Binder replacements against a bacterial GIY-YIG domain protein

A tyrosine sits near the start of the first helix of the target, a bacterial GIY-YIG domain-containing protein, among hydrophobic side chains that faced a 64-residue helical minibinder. All structures and binding outcomes here were computed, not measured.

Target sequence: MNFEYIDKLIENCNLAKKAKPIKEFALDINDMSILDNIKNAIYIIEELNGDKQKTFENLKNYKNKKERACPKLNEPSKIMYVGSSKTNLKKRIKEHIGDGSKSTYSLQLKHWFKGEYKITIKIYDDISRNVLQLIEDNLSYQLKPAFGKQGANNKNS

Starting binder: QSEDEEMIDFLRDIREAVIKARDGEPSGFYFLRNFLSGKTIEEKNQMIREAEAKIAYYEARVAQ

Predicted structure:
Amino acid sequence: MNFEYIDKLIENCNLAKKAKPIKEFALDINDMSILDNIKNAIYIIEELNGDKQKTFENLKNYKNKKERACPKLNEPSKIMYVGSSKTNLKKRIKEHIGDGSKSTYSLQLKHWFKGEYKITIKIYDDISRNVLQLIEDNLSYQLKPAFGKQGANNKNS
Amino acid sequence: QSEDEEMIDFLRDIREAVIKARDGEPSGFYFLRNFLSGKTIEEKNQMIREAEAKIAYYEARVAQ
């Protein structure tokens, strides 16, 4: 192939555009065994029945204490985080809940968040890491989560 | 707008995104951030050359 990078990128974009989850559900955080052996997943963490402005300020204040590694601050949103996992989804979700290492960047929810939240899991079948990352980047751009990178290289103002 | 013109627009967007990533320039959201973050400057230069060549190919088709 004469065009090593661009033709592969076009193919991956087409695959990401056509991809559909084979399963989608709201996670019961009290029974995470359903996450065992899950590969190729997107997860969305969103606040329920709360105040997005207050939630944004609360994580900002917690992050300033420098007790645990917290994600980038964007703008207030009921969608708190959009992420993906190719391998160990259960571990990644536990990190966001606050059961991970203090040095691992995650939401750290149990350490500052008092409200209700929902975690939606979208499972994809047999897609490459590059295709999964394109799906995540596009979804993050559309949902504009309050926290975490949105696939942009921009510096914060 | 034809399929070739849509491909030209897409390729121009890709080319611009790669140039900005190569040059370390801040910009709006790029759906290619994760794809580009592992590329060297020379790999990004190759992507730019490939995009330019494909744009030229489709532009010639549209002009016929």
């Amino acid at each position: 192939m004469n065009f090593e990078y661009i033709d592969k990128l076009i193919e991956n974009c087409n695959l990401a555009k056509k991809a559909k989850p084979i399963k989608e559900f709201a996670l019961d955080i009290n029974d995470m065994s359903i996450l065992d052996n899950i590969k190729n997943a997107i997860y969305i963490i969103e606040e329920l029945n709360g105040d997005k402005q207050k939630t944004f300020e609360n994580l900002k204040n917690y992050k300033n204490k420098k007790e645990r590694a917290c994600p980038k601050l964007n703008e207030p949103s009921k969608i708190m985080y959009v992420g993906s996992s190719k391998t160990n989804l259960k571990k990644r979700i536990k990190e966001h809940i606050g059961d991970g290492s203090k040095s691992t960047y995650s939401l750290q929810l149990k350490h500052w968040f008092k409200g209700e939240y929902k975690i939606t899991i979208k499972i994809y079948d047999d897609i490459s890491r590059n295709v999964l990352q394109l799906i995540e980047d596009n979804l993050s751009y559309q949902l504009k989560p309050a926290f975490g990178k949105q696939g942009a290289n921009n510096k914060n103002s | 707008q034809s399929e070739d013109e849509e491909m030209i627009d897409f390729l121009r967007d890709i080319r611009e995104a790669v140039i900005k990533a190569r040059d370390g320039e801040p910009s709006g959201f790029y759906f290619l951030r994760n794809f580009l973050s592992g590329k060297t400057i020379e790999e990004k230069n190759q992507m730019i050359r490939e995009a330019e060549a494909k744009i030229a190919y489709y532009e010639a088709r549209v002009a016929q």

At the start, the binder's third helix lay along target F3, Y5 and I6. Its first helix touched target L9, I10 and C13, and its second reached L9, Q133, D137 and the loop around K149. Each candidate was made from the best design so far and compared with it.

Candidate 1. L11→Y enlarged a first-helix leucine that only grazed target I6 and I10. Predicted binding went down, and the leucine stayed. No reliable pose emerged, so the cause was uncertain, though the space may have been too tight for a phenol ring.

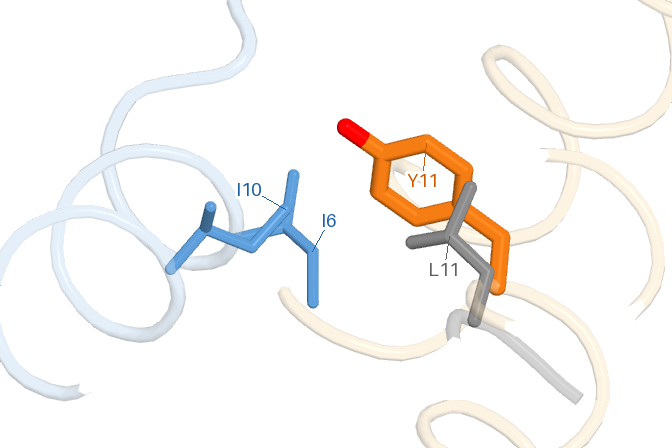
L11→Y beside target I6 and I10, with the old side chain gray, the new one orange and target residues blue. In every panel, a dashed line is a polar contact in that particular model; some don't hold up in repeat predictions, and the text doesn't count them.

Candidate 2. L11→Y + F29→Y + F31→Y + K54→Y introduced four tyrosines. Binder L11 grazed target I6 and I10, loop residue F29 had no steady contact, and F31 brushed target C13, L134 and D137. K54 lay against target F3, I6 and I10 and formed a salt bridge with D7. The binder was predicted to bind less readily, and the set was dropped. The pose was unreliable. Tyrosine could not preserve the salt bridge, but L11→Y had already been unfavorable alone.

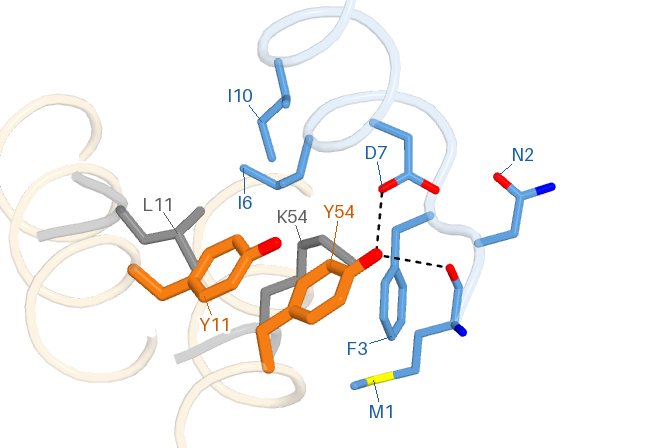
K54→Y and L11→Y near target F3, I6, D7 and I10.

Candidate 3. F29→M + R33→Y + K39→F changed the second helix and its flanking loops. F29 lacked a steady partner, R33 paired with target D137 and touched K149, G151 and A152, and K39 rested on target Y5. The set raised predicted binding and was kept. In a shifted pose, Y33 met target K149 and Q150 and hydrogen-bonded to D137 through its backbone, F39 lay on Y5, and M29 grazed Y141. Binder F35 also gained target N130 and L134. Broader packing may have outweighed the lost salt bridge.

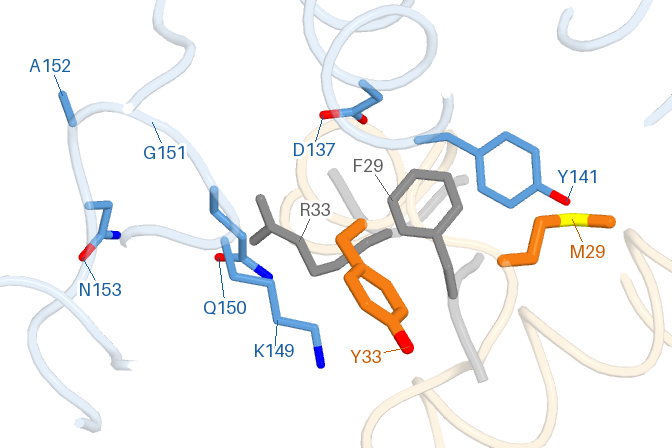
R33→Y and F29→M with target D137, Y141, K149 and Q150.

Candidate 4. F35→Y + E50→R altered two well-connected residues. F35, in the second helix, touched target L9, N130 and L134. E50, in the third, lay against target F3, Y5 and I6 and hydrogen-bonded to the backbone of E4, Y5 and I6. Predicted binding fell sharply, with no dependable pose, and neither was kept. Exposed backbone NH groups at the start of a helix suit a carboxylate, so arginine was probably a poor match, although the added hydroxyl at 35 could also have mattered.

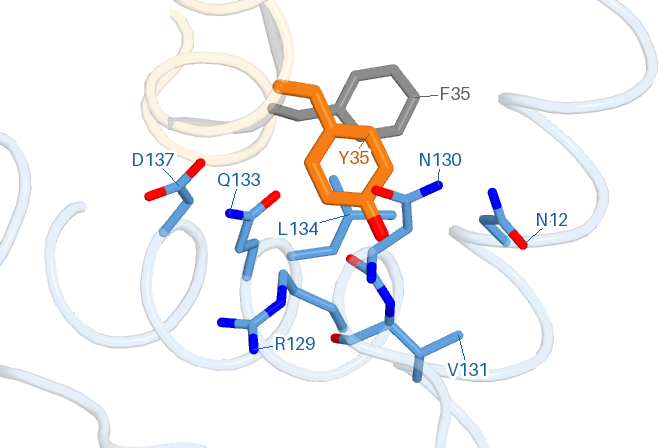
F35→Y laid onto the earlier pose, near target N130, L134 and D137.

Candidate 5. In L11→Y + F39→Y + M47→L, the old leucine skimmed target I6 and I10, while F39 and third-helix M47 both rested on target Y5. The binder was expected to bind far less readily, and all three were discarded. Without a trustworthy pose, the two changes beside Y5 could not be separated from the known cost of L11→Y.

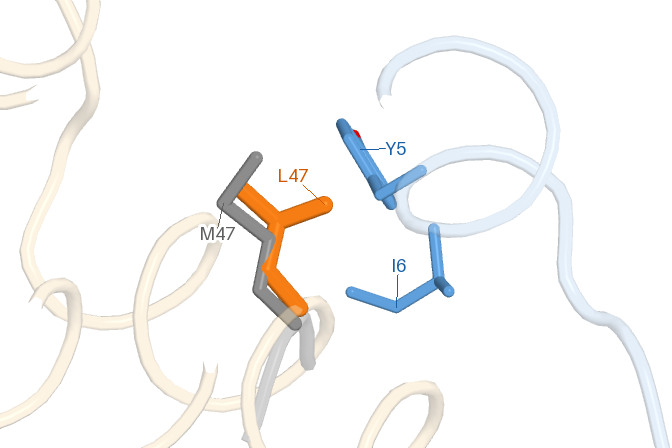
M47→L laid onto the earlier pose, beside target Y5 and I6.

Candidate 6. L32→N + A51→I replaced a second-helix leucine on target L9 and a third-helix alanine on target I6. The pair greatly lowered modelled binding and was set aside. No pose was convincing. A polar amide may have suited the hydrophobic patch poorly, or isoleucine may have crowded a gap sized for a methyl group.

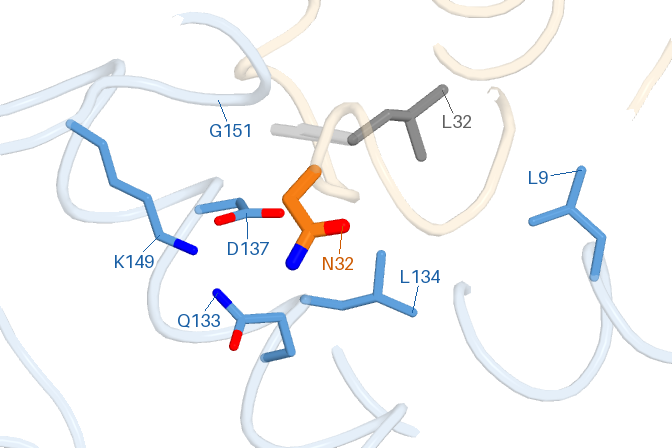
L32→N near target L9, Q133 and L134.

Candidate 7. L32→I + A53→P changed the same leucine on target L9 and a third-helix alanine on target F3. Predicted binding declined, so neither was retained. I32 touched target L134 instead of L9, P53 reached M1 as well as F3, and binder A51 lost target I6. Proline lacks the backbone NH that a helix needs, so it may have disturbed this one.

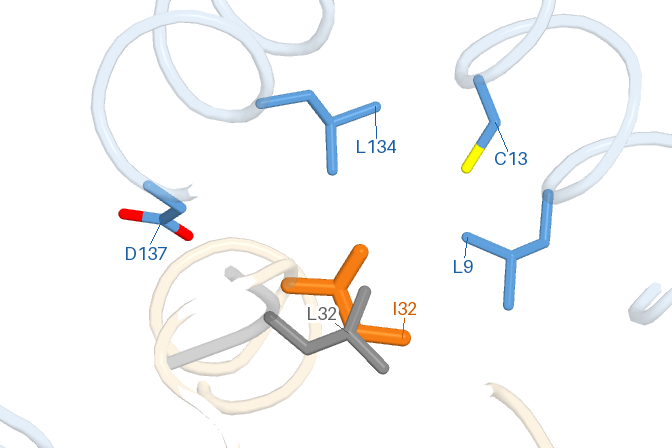
L32→I among target L9, C13, L134 and D137.

Candidate 8. F31→Y + E50→T involved F31, by then against target Y141, and the glutamate bonded to the backbone of target E4, Y5 and I6. The binder was predicted to bind much less readily, and the pair was abandoned. The pose was again uncertain. Short, neutral threonine probably could not reproduce the glutamate's hydrogen bonds, though neither replacement was tested alone.

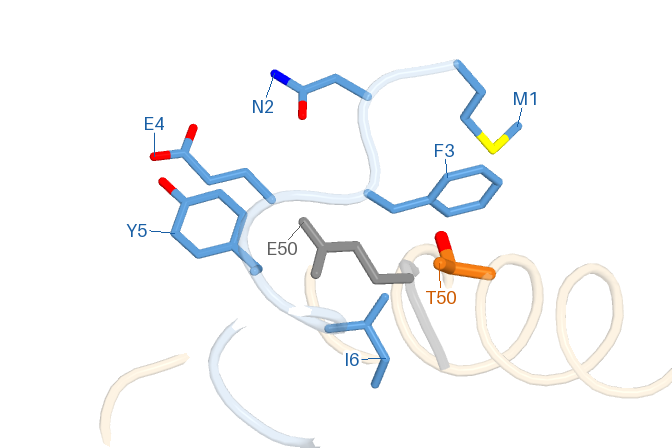
E50→T beside target F3, E4, Y5 and I6.

Candidate 9. Y57→I replaced a third-helix tyrosine that had no steady target contact. It raised predicted binding and was carried forward. I57 settled against target F3, although binder K54 lost target I6. The compact hydrophobic side chain apparently fitted the phenyl ring better than tyrosine had.

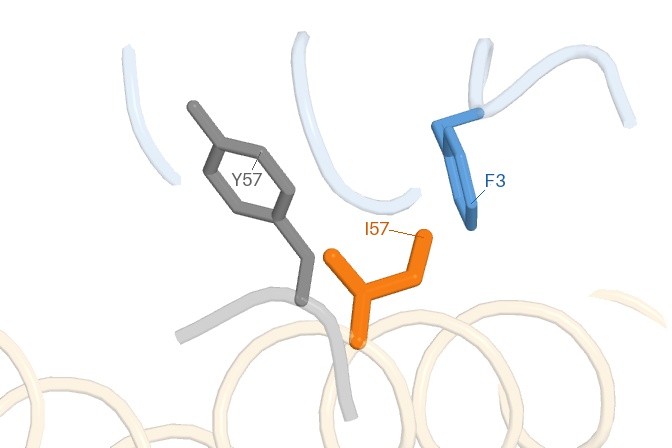
Y57→I next to target F3.

Candidate 10. M47→V shortened the side chain lying on target Y5. Predicted binding dropped steeply, and methionine stayed. No credible pose was found. In this setting, a short, branched residue may have been unable to cover the ring as flexible methionine did.

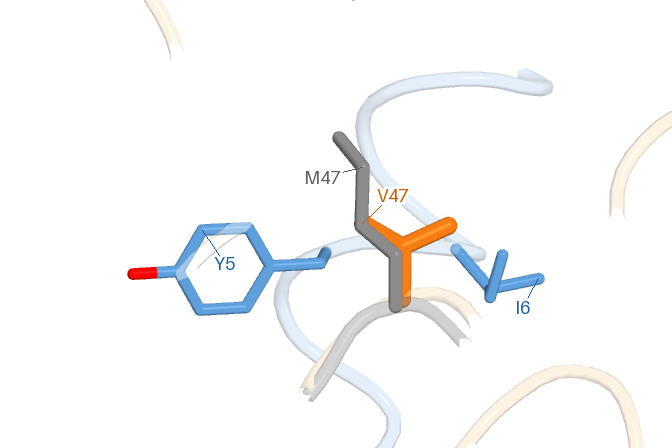
M47→V laid onto the earlier pose, beside target Y5 and I6.

Candidate 11. Y33→M + N34→F changed second-helix neighbors. Y33 lay along target K149, Q150 and G151 and hydrogen-bonded to the K149 backbone, while N34 hydrogen-bonded to target E136 and D137. The binder was expected to bind far less readily, and both were dropped. The pose moved, leaving M33 just grazing target G151 and F34 against D137, K149 and G151. That packing seemingly did not repay the lost hydrogen bonds.

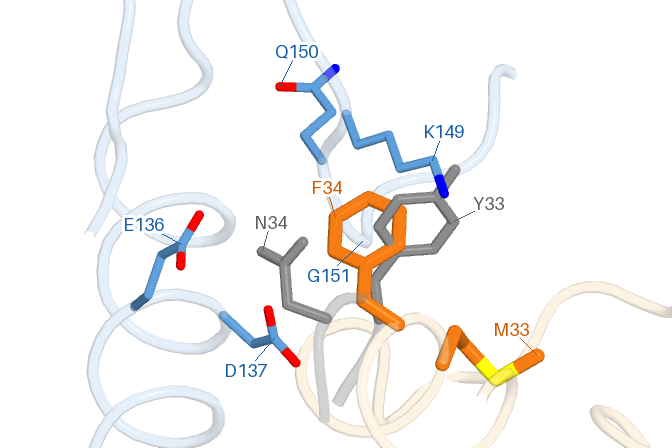
N34→F and Y33→M with target E136, D137, K149 and G151.

Candidate 12. G28→E + N34→F + E43→Q + M47→V spanned a loop and two helices. G28 had no steady contact, N34 bonded to target E136 and D137, and E43 and M47 touched target Y5, with E43 also hydrogen-bonding to it. The combination raised predicted binding, and all four were kept. The pose shifted: E28 formed a salt bridge with target K72 and a backbone hydrogen bond with A152, F34 lay on R129 and Q133, and Q43 and V47 stayed with Y5. Binder Y30 gained target D137 and K149, and F31 gained L9. The new arrangement probably explained why N34→F and M47→V were tolerated here despite their earlier results.

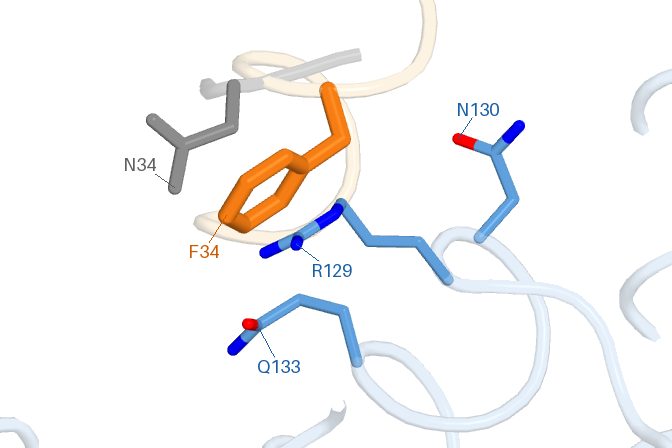
N34→F near target R129, N130 and Q133, with the old binder laid onto the new pose.

Candidate 13. A17→G + Q46→E changed a first-helix alanine without steady contact and a third-helix glutamine on target Y5. Predicted binding improved, and both were retained. G17 made no steady contact and E46 stayed on Y5. Elsewhere, binder K54 regained target I6, F10 reached target N156, and Q43 lost its hydrogen bond. These small changes did not clearly explain the gain.

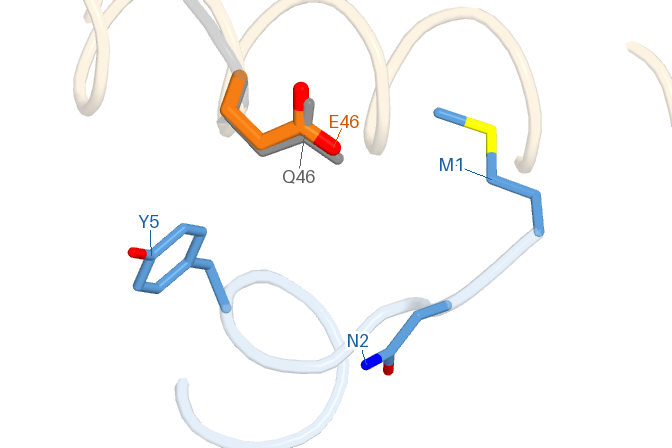
Q46→E near target M1, N2 and Y5.

Candidate 14. E28→L + V47→L + R49→I + K54→F introduced four hydrophobic side chains. E28 paired with target K72, V47 touched Y5, R49 brushed M1, and K54 paired with D7 while covering F3, I6 and I10. The binder was predicted to bind much less readily, and none was kept. No pose could be trusted, but removing the partners of two target charges was a plausible cause.

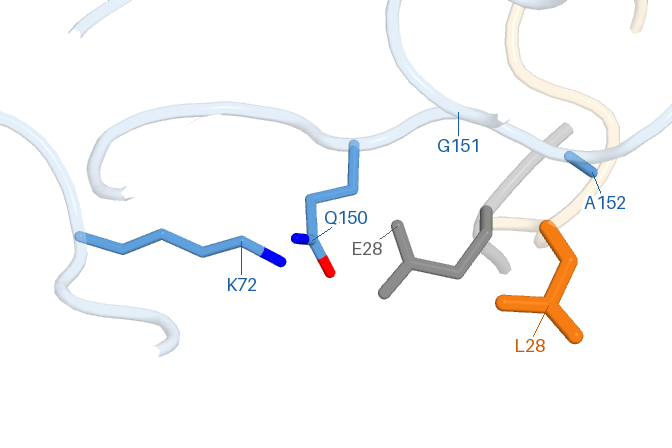
E28→L laid onto the earlier pose, near target K72 and A152.

Candidate 15. E6→K + D13→G changed the first helix, where E6 grazed target K155 and S157 and D13 formed a salt bridge with K155. The pair left predicted binding about steady and was not adopted. Neither new residue held a contact, and binder F10 lost target N156, suggesting that the target's tail contributed little.

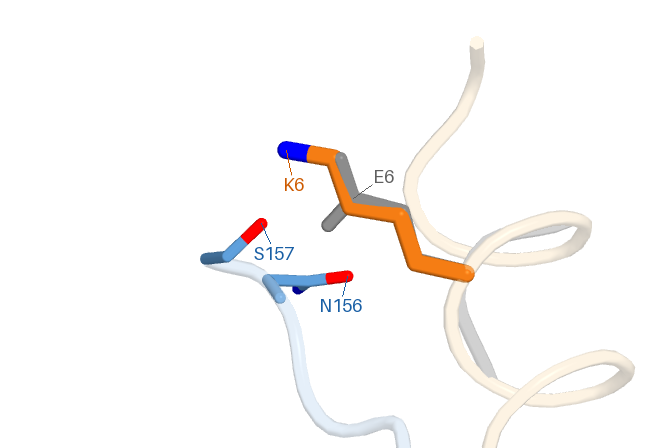
E6→K near target N156 and S157.

Candidate 16. E3→P + A21→L replaced two first-helix residues, a glutamate that skimmed target S157 and an alanine with no steady partner. The pair raised predicted binding and was kept. Neither new residue touched the target steadily, so contacts offered no explanation. An effect on the binder's own fold was possible, since proline is well tolerated at the start of a helix.

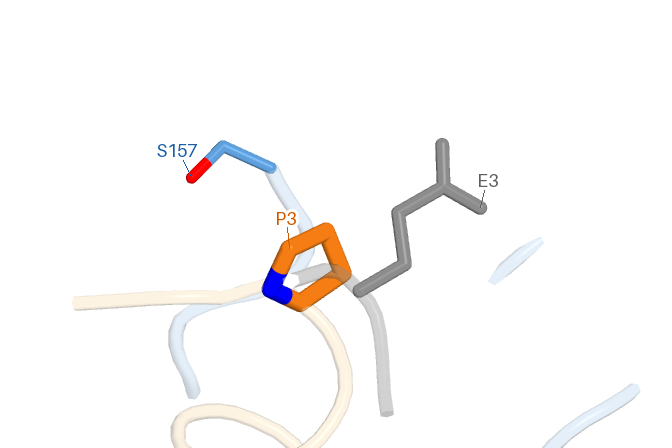
E3→P near target S157.

Candidate 16 was the best design overall, with a confidently modelled interface and far better predicted binding than the start. It carried the replacements of candidates 3, 9, 12, 13 and 16.

Final binder: QSPDEEMIDFLRDIREGVIKLRDGEPSEMYFLYFFLSGFTIEQKNEVIREAEAKIAIYEARVAQ

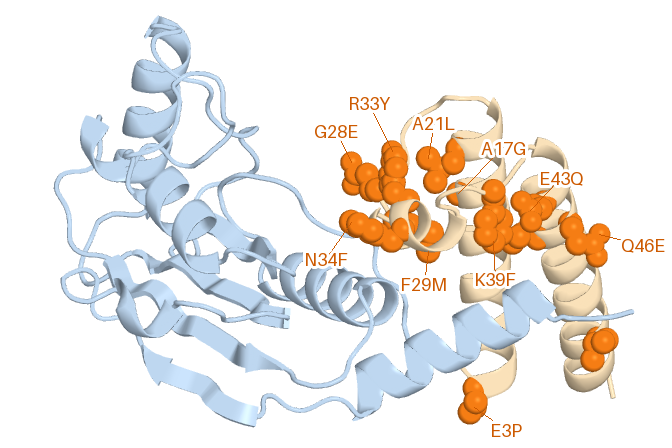
The final complex, with the target pale blue, the binder pale orange and side chains that differ from the start as orange spheres.

The predictions favored a mostly hydrophobic cover for the target's first helix. Binder F35, F39, E46 and V47 surrounded target Y5, small A51 met I6, and F10, I14, F31 and F35 covered L9. Aliphatic I57 on target F3 was the only gain traced to a single replacement. Aromatic Y30, F31 and F34 extended the interface across target R129, Q133, L134, D137 and the K149 loop.

They also favored charges with definite partners: glutamate at binder 50 for the backbone of target E4 to I6, lysine at 54 for target D7, and glutamate at 28 for target K72, although none was tested in isolation. They argued against tyrosine at binder 11 and, less directly, against a polar residue at 32, bulk at 51 or proline at 53. Positions 34 and 47 depended on context, so a replacement there was best judged together with the pose and the changes that accompanied it.